# Fitting a nanobody to a GntR family regulator

One site on a GntR family transcriptional regulator from Faecalibacterium presents two kinds of chemistry side by side. Leucines and phenylalanines form an oily surface, while nearby aspartates carry negative charge. A binder has to cover the first without stripping water from the second and leaving it unpaired.

The target sequence: MREEKASALPLLLDVRRMDENNRAYAYRMLRKNIMTLQLQPGCQLSEAELCEQLAMSRTPVHEALMMLKSEWLVDVLPQRGSIVSKISVPYLNEGFAMRRILEPALLRGLAGKLTREQLNEFQELLNRQNKDLYLDQDAADDFFISLDNDFHRLLYHDSGYDRIWEAMHNVTSHMDRVRYLDSALCRGNIASVQKEHEQIFGYLRDGLPLDVDVEALFEHHLGMYRENFQKILERFPDFFVRT

The starting nanobody: QVQLVESGGGLVQAGGSLRLSCAVSGRIDSTYAFGWFRQAPGKEREFVATITWNGSFTLYADSVKGRFTISRDTAKNMVFLQMNSLKIEDTALYYCAVGNRKHFLRFLRTSKIDYWGQGTQVTVSS

Every structure and outcome here is a computer model's prediction of the interface, with nothing measured in a lab. Residues are numbered sequentially along each chain, rather than by an antibody scheme. Each variant is built on the best design so far, called the current lead, and compared with it.

At the start, the nanobody's CDR1 loop rests on the target's N-terminal stretch, CDR2 spans that stretch and the C-terminal region, and CDR3 reaches both oily and acidic residues.

## Along the target's N-terminal loop

R101→H, in CDR3, ranks far lower than the starting design. The arginine lies against target L9 and L12, hydrogen-bonds to the backbone of P10, and uses its own backbone to bond with Q38. With histidine, the nanobody cannot be placed reliably. The shorter side chain probably cannot provide both the packing and the reach to P10.

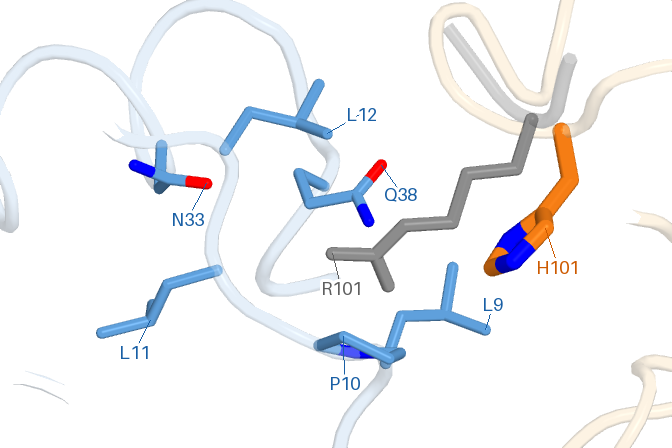
R101→H near target L9, P10, L12 and Q38, with the old side chain gray, the new one orange and target residues blue. Each close-up shows one of several predicted models, with close polar atoms joined by dashes; a bond that most other predictions lack is treated as absent in the text.

The CDR2 edit S56→G is predicted to diminish binding. Serine only grazes target S7, L9 and Q40, and glycine makes no lasting contact. Neighbors shift, however: binder F57 leaves target F236 and F239 for L9, while binder N54 and R101 replace S30 against target P10. Glycine's flexibility may let the loop settle less favorably.

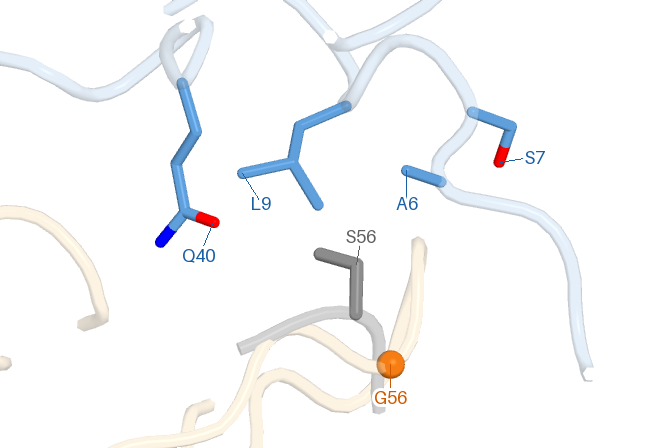
S56→G beside target S7, L9 and Q40.

## CDR3 between oily and acidic surfaces

K102→E + L105→M, both in CDR3, ranks much lower. Binder K102 only brushes the target, whereas L105 sits among target L37, Y180, A184, L185 and F236. The variant has no dependable pose. Reversing a charge or swapping branched leucine for flexible methionine could each matter, and the pair cannot separate them.

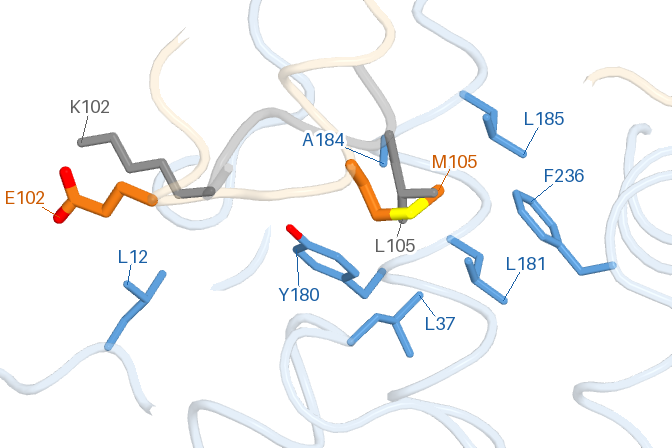
K102→E + L105→M with target L12, L37, Y180, A184, L185 and F236.

Farther along CDR3, K112→R ranks higher and becomes the current lead. Lysine rests against target D138 and hydrogen-bonds to its backbone. Arginine keeps both interactions and adds salt bridges to D138, D141 and D142, while binder R109 picks up target Q137. Both side chains are positive, so the advantage probably comes from arginine's broad guanidinium group, which can engage several carboxylates at once.

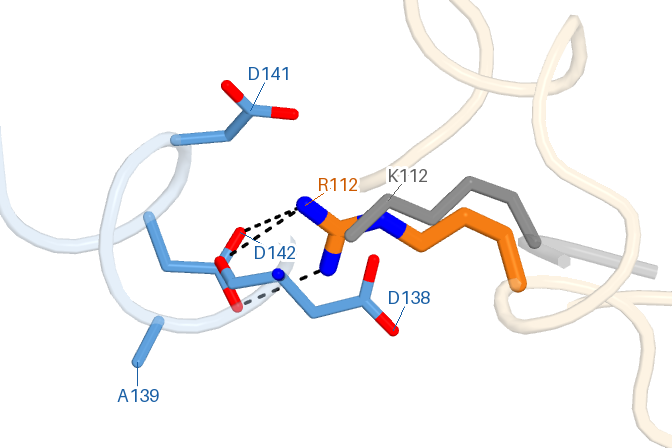
K112→R beside target D138, D141 and D142.

With R109→G, also in CDR3, predicted binding falls sharply. The arginine forms a salt bridge with target D141, hydrogen-bonds to Q137, and lies against R187 despite their like charges. Glycine offers none of this, and the complex becomes uncertain. The arginine's contacts seem to outweigh the repulsion, though added loop flexibility could also contribute to the drop.

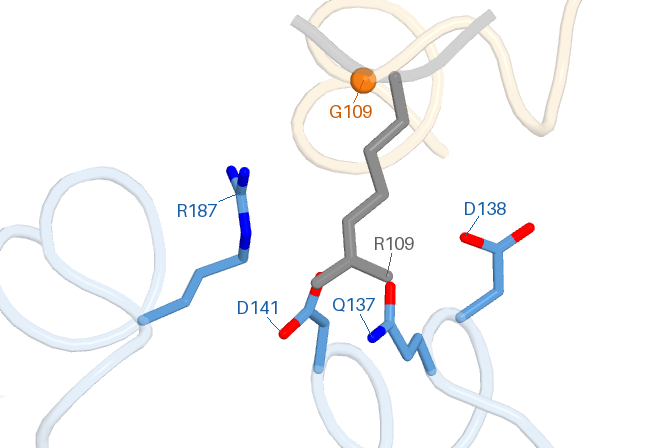
R109→G, laid onto the earlier design's pose, with target Q137, D138, D141 and R187.

K102→H ranks far lower too. This CDR3 lysine makes only glancing contact with target L12, Q38 and Y180, yet histidine leaves the nanobody without a reliable placement. The contacts do not explain this. Both replacements at this position give up lysine's full positive charge, so charge or loop shape may be involved.

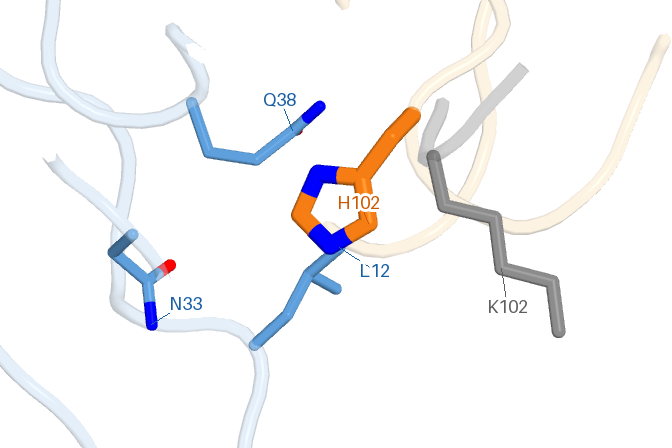
K102→H, superimposed on the earlier design's pose, near target L12, N33 and Q38.

L105→F is predicted to boost binding, and it joins R112 in the current lead. Just before the edit, this CDR3 leucine touches target Y180, A184 and L185. Phenylalanine instead meets L37, L181, F236 and F239, although binder R109 loses its hold on target Q137. The larger, flat ring plausibly fills this hydrophobic space better and gains aromatic partners.

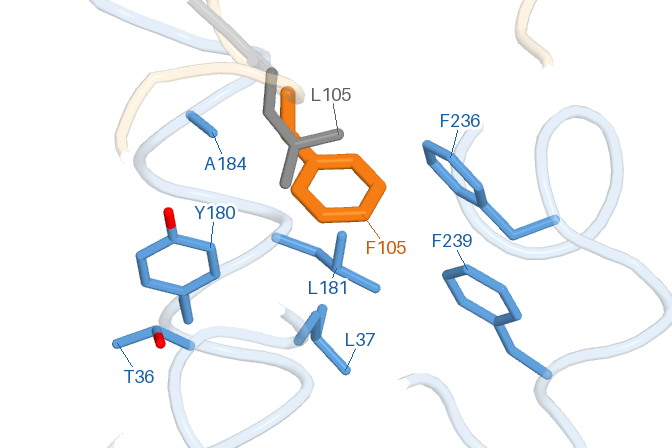
L105→F among target L37, Y180, L181, F236 and F239.

## Around the target's D141 and A184

Next door in CDR3, R106→S ranks lower. Arginine lies along target D141 and A184, hydrogen-bonding to the backbone of D141 and to S183. Serine finds its own hydrogen bonds, to D141 and the backbone of A184, but the packing disappears, and binder R112 loses its salt bridge to target D142. A small polar group apparently cannot replace a long, charged one here.

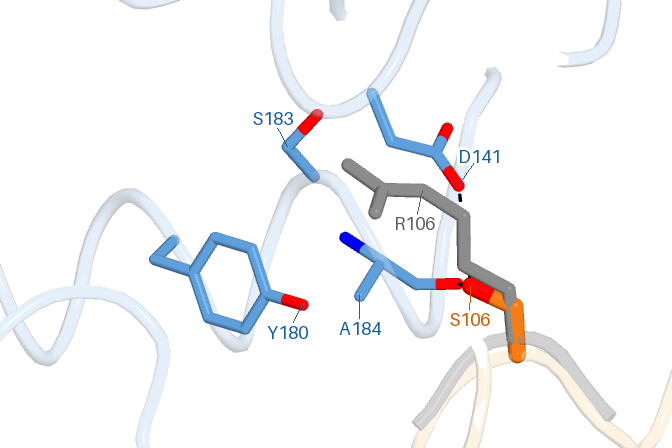
R106→S with target D141, Y180, S183 and A184.

At the same position, R106→Y is predicted to diminish binding greatly. Tyrosine gives up arginine's contacts and merely skims target D142. Binder R112 loses its salt bridge to target D141, and binder T31 leaves target L12. New hydrogen bonds, from binder S56 to target S7 and binder H103 to target D142, do not compensate. A rigid, neutral ring seems harder to accommodate than serine.

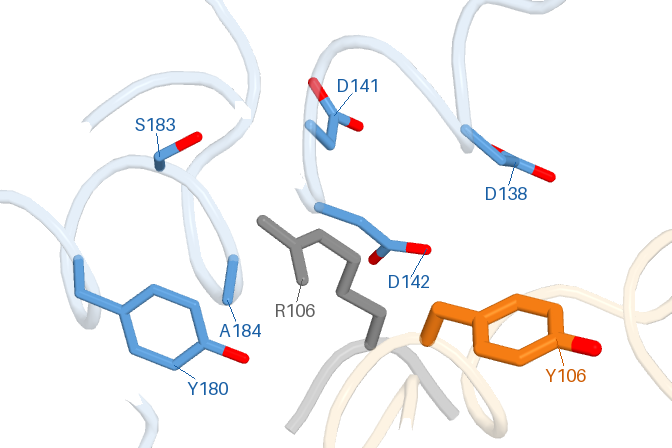
R106→Y near target D141, D142, S183 and A184.

## The hydrophobic patch and its CDR2 edge

Combining CDR2 and CDR3 edits, T52→S + F105→Y ranks far below the current lead. Binder T52 rests on target L9, and F105 nestles among target L37, L181, F236 and F239. No trustworthy pose emerges for the variant. Burying tyrosine's hydroxyl among oily residues could be costly, as could losing threonine's methyl group, but neither edit is tested alone.

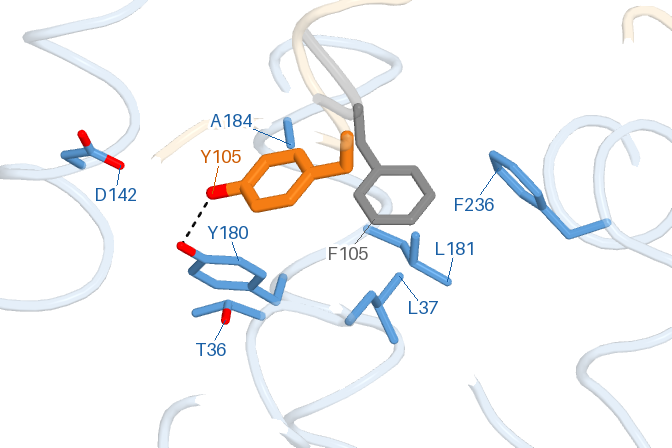
The F105→Y edit with target L37, Y180, L181 and F236.

F57→P, in CDR2, leaves the ranking essentially unchanged, so the current lead stays. Phenylalanine touches target Q40, F236 and F239. Proline retains only F239, while binder L59 gains contact with target L185. An aromatic ring appears dispensable here, perhaps because the remaining nonpolar packing is enough.

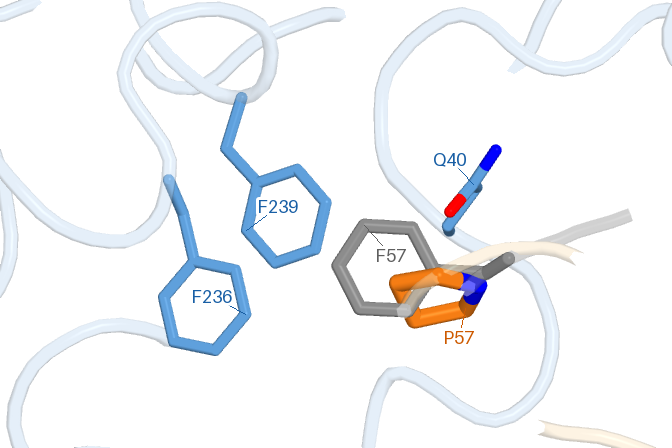
F57→P beside target Q40, F236 and F239.

## The aspartate cluster and the surrounding rim

Predicted binding drops steeply with R112→N in CDR3. Arginine bonds to the backbone of target D138 and pairs with the charges of D138, D141 and D142. The asparagine variant cannot be docked with confidence. Being short and neutral, asparagine probably lacks the reach and attraction that both lysine and arginine bring.

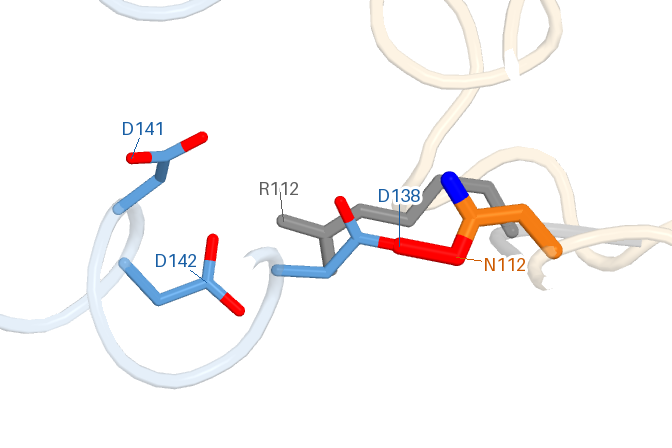
R112→N with target D138, D141 and D142.

The CDR3 pair R101→Y + R109→K ranks much lower. Binder R101 ties together target L9, P10, L12 and Q38, and binder R109 forms a salt bridge with target D141. The variant's placement is too uncertain to reveal new contacts. The result echoes the histidine edit at 101, but it leaves open whether lysine alone would serve at 109.

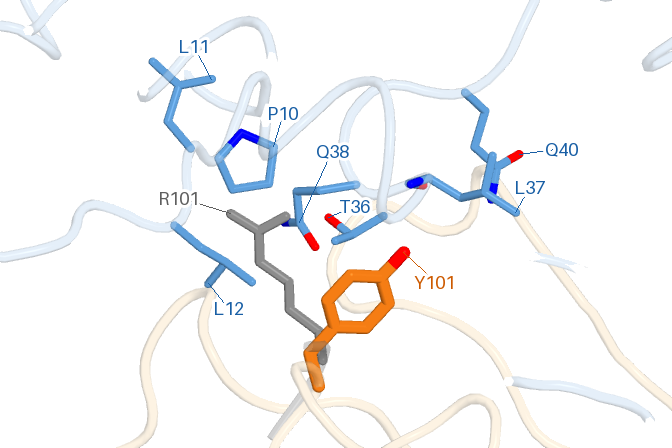
The R101→Y edit near target P10, L12, L37 and Q38.

F57→L + S111→N, spanning CDR2 and CDR3, ranks higher and becomes the current lead. Leucine keeps contact with target F239 while releasing Q40 and F236. Asparagine loses serine's hydrogen bond to target D138 and finds no stable partner. Elsewhere, the backbone of binder Y60 gains a hydrogen bond to target R235, and binder R109 gains one to the backbone of target S183. A subtle resettling of the interface may explain the gain, but neither edit can claim it alone.

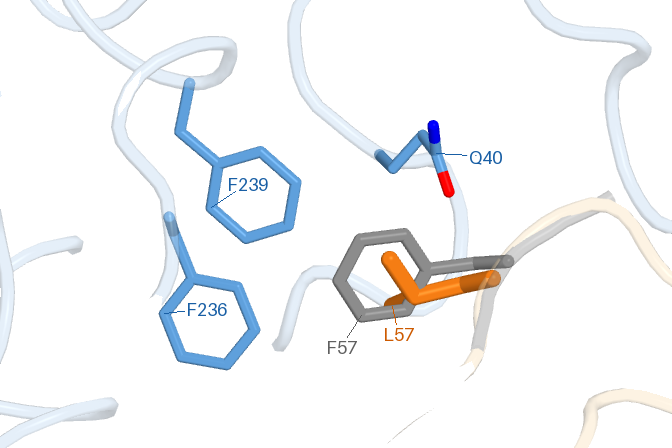
The F57→L edit beside target Q40, F236 and F239.

## The whole interface

The best design overall carries F57→L + L105→F + S111→N + K112→R. It ranks far higher than the start, and its interface is predicted with confidence.

Its sequence: QVQLVESGGGLVQAGGSLRLSCAVSGRIDSTYAFGWFRQAPGKEREFVATITWNGSLTLYADSVKGRFTISRDTAKNMVFLQMNSLKIEDTALYYCAVGNRKHFFRFLRTNRIDYWGQGTQVTVSS

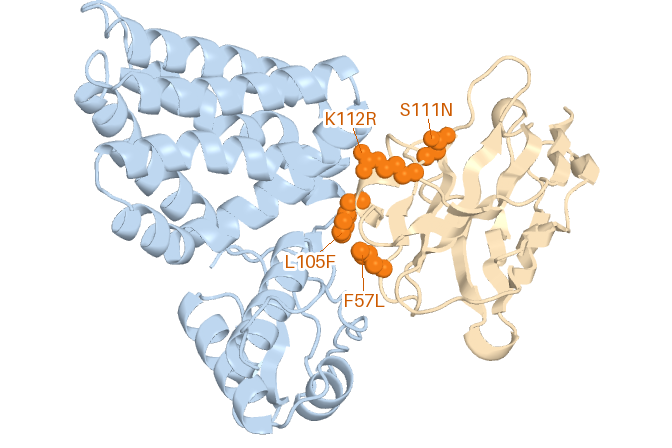
The final complex, with the target pale blue, the binder pale orange and side chains that differ from the start as orange spheres.

The predictions favor a binder whose CDR3 supplies both oily and positive side chains. Phenylalanine at 105 suits the patch formed by target L37, L181, F236 and F239. Arginines at 106, 109 and 112 address the cluster of target D138, D141 and D142, while arginine at 101 holds the target's N-terminal loop and Q38. Binder position 57 is more forgiving, accepting smaller nonpolar side chains that still reach target F239.

The predictions argue against replacing those arginines with short or ring-shaped side chains, and against pairing tyrosine at 105 with serine at 52. They also favor keeping binder S56 and K102, even though both hardly touch the target.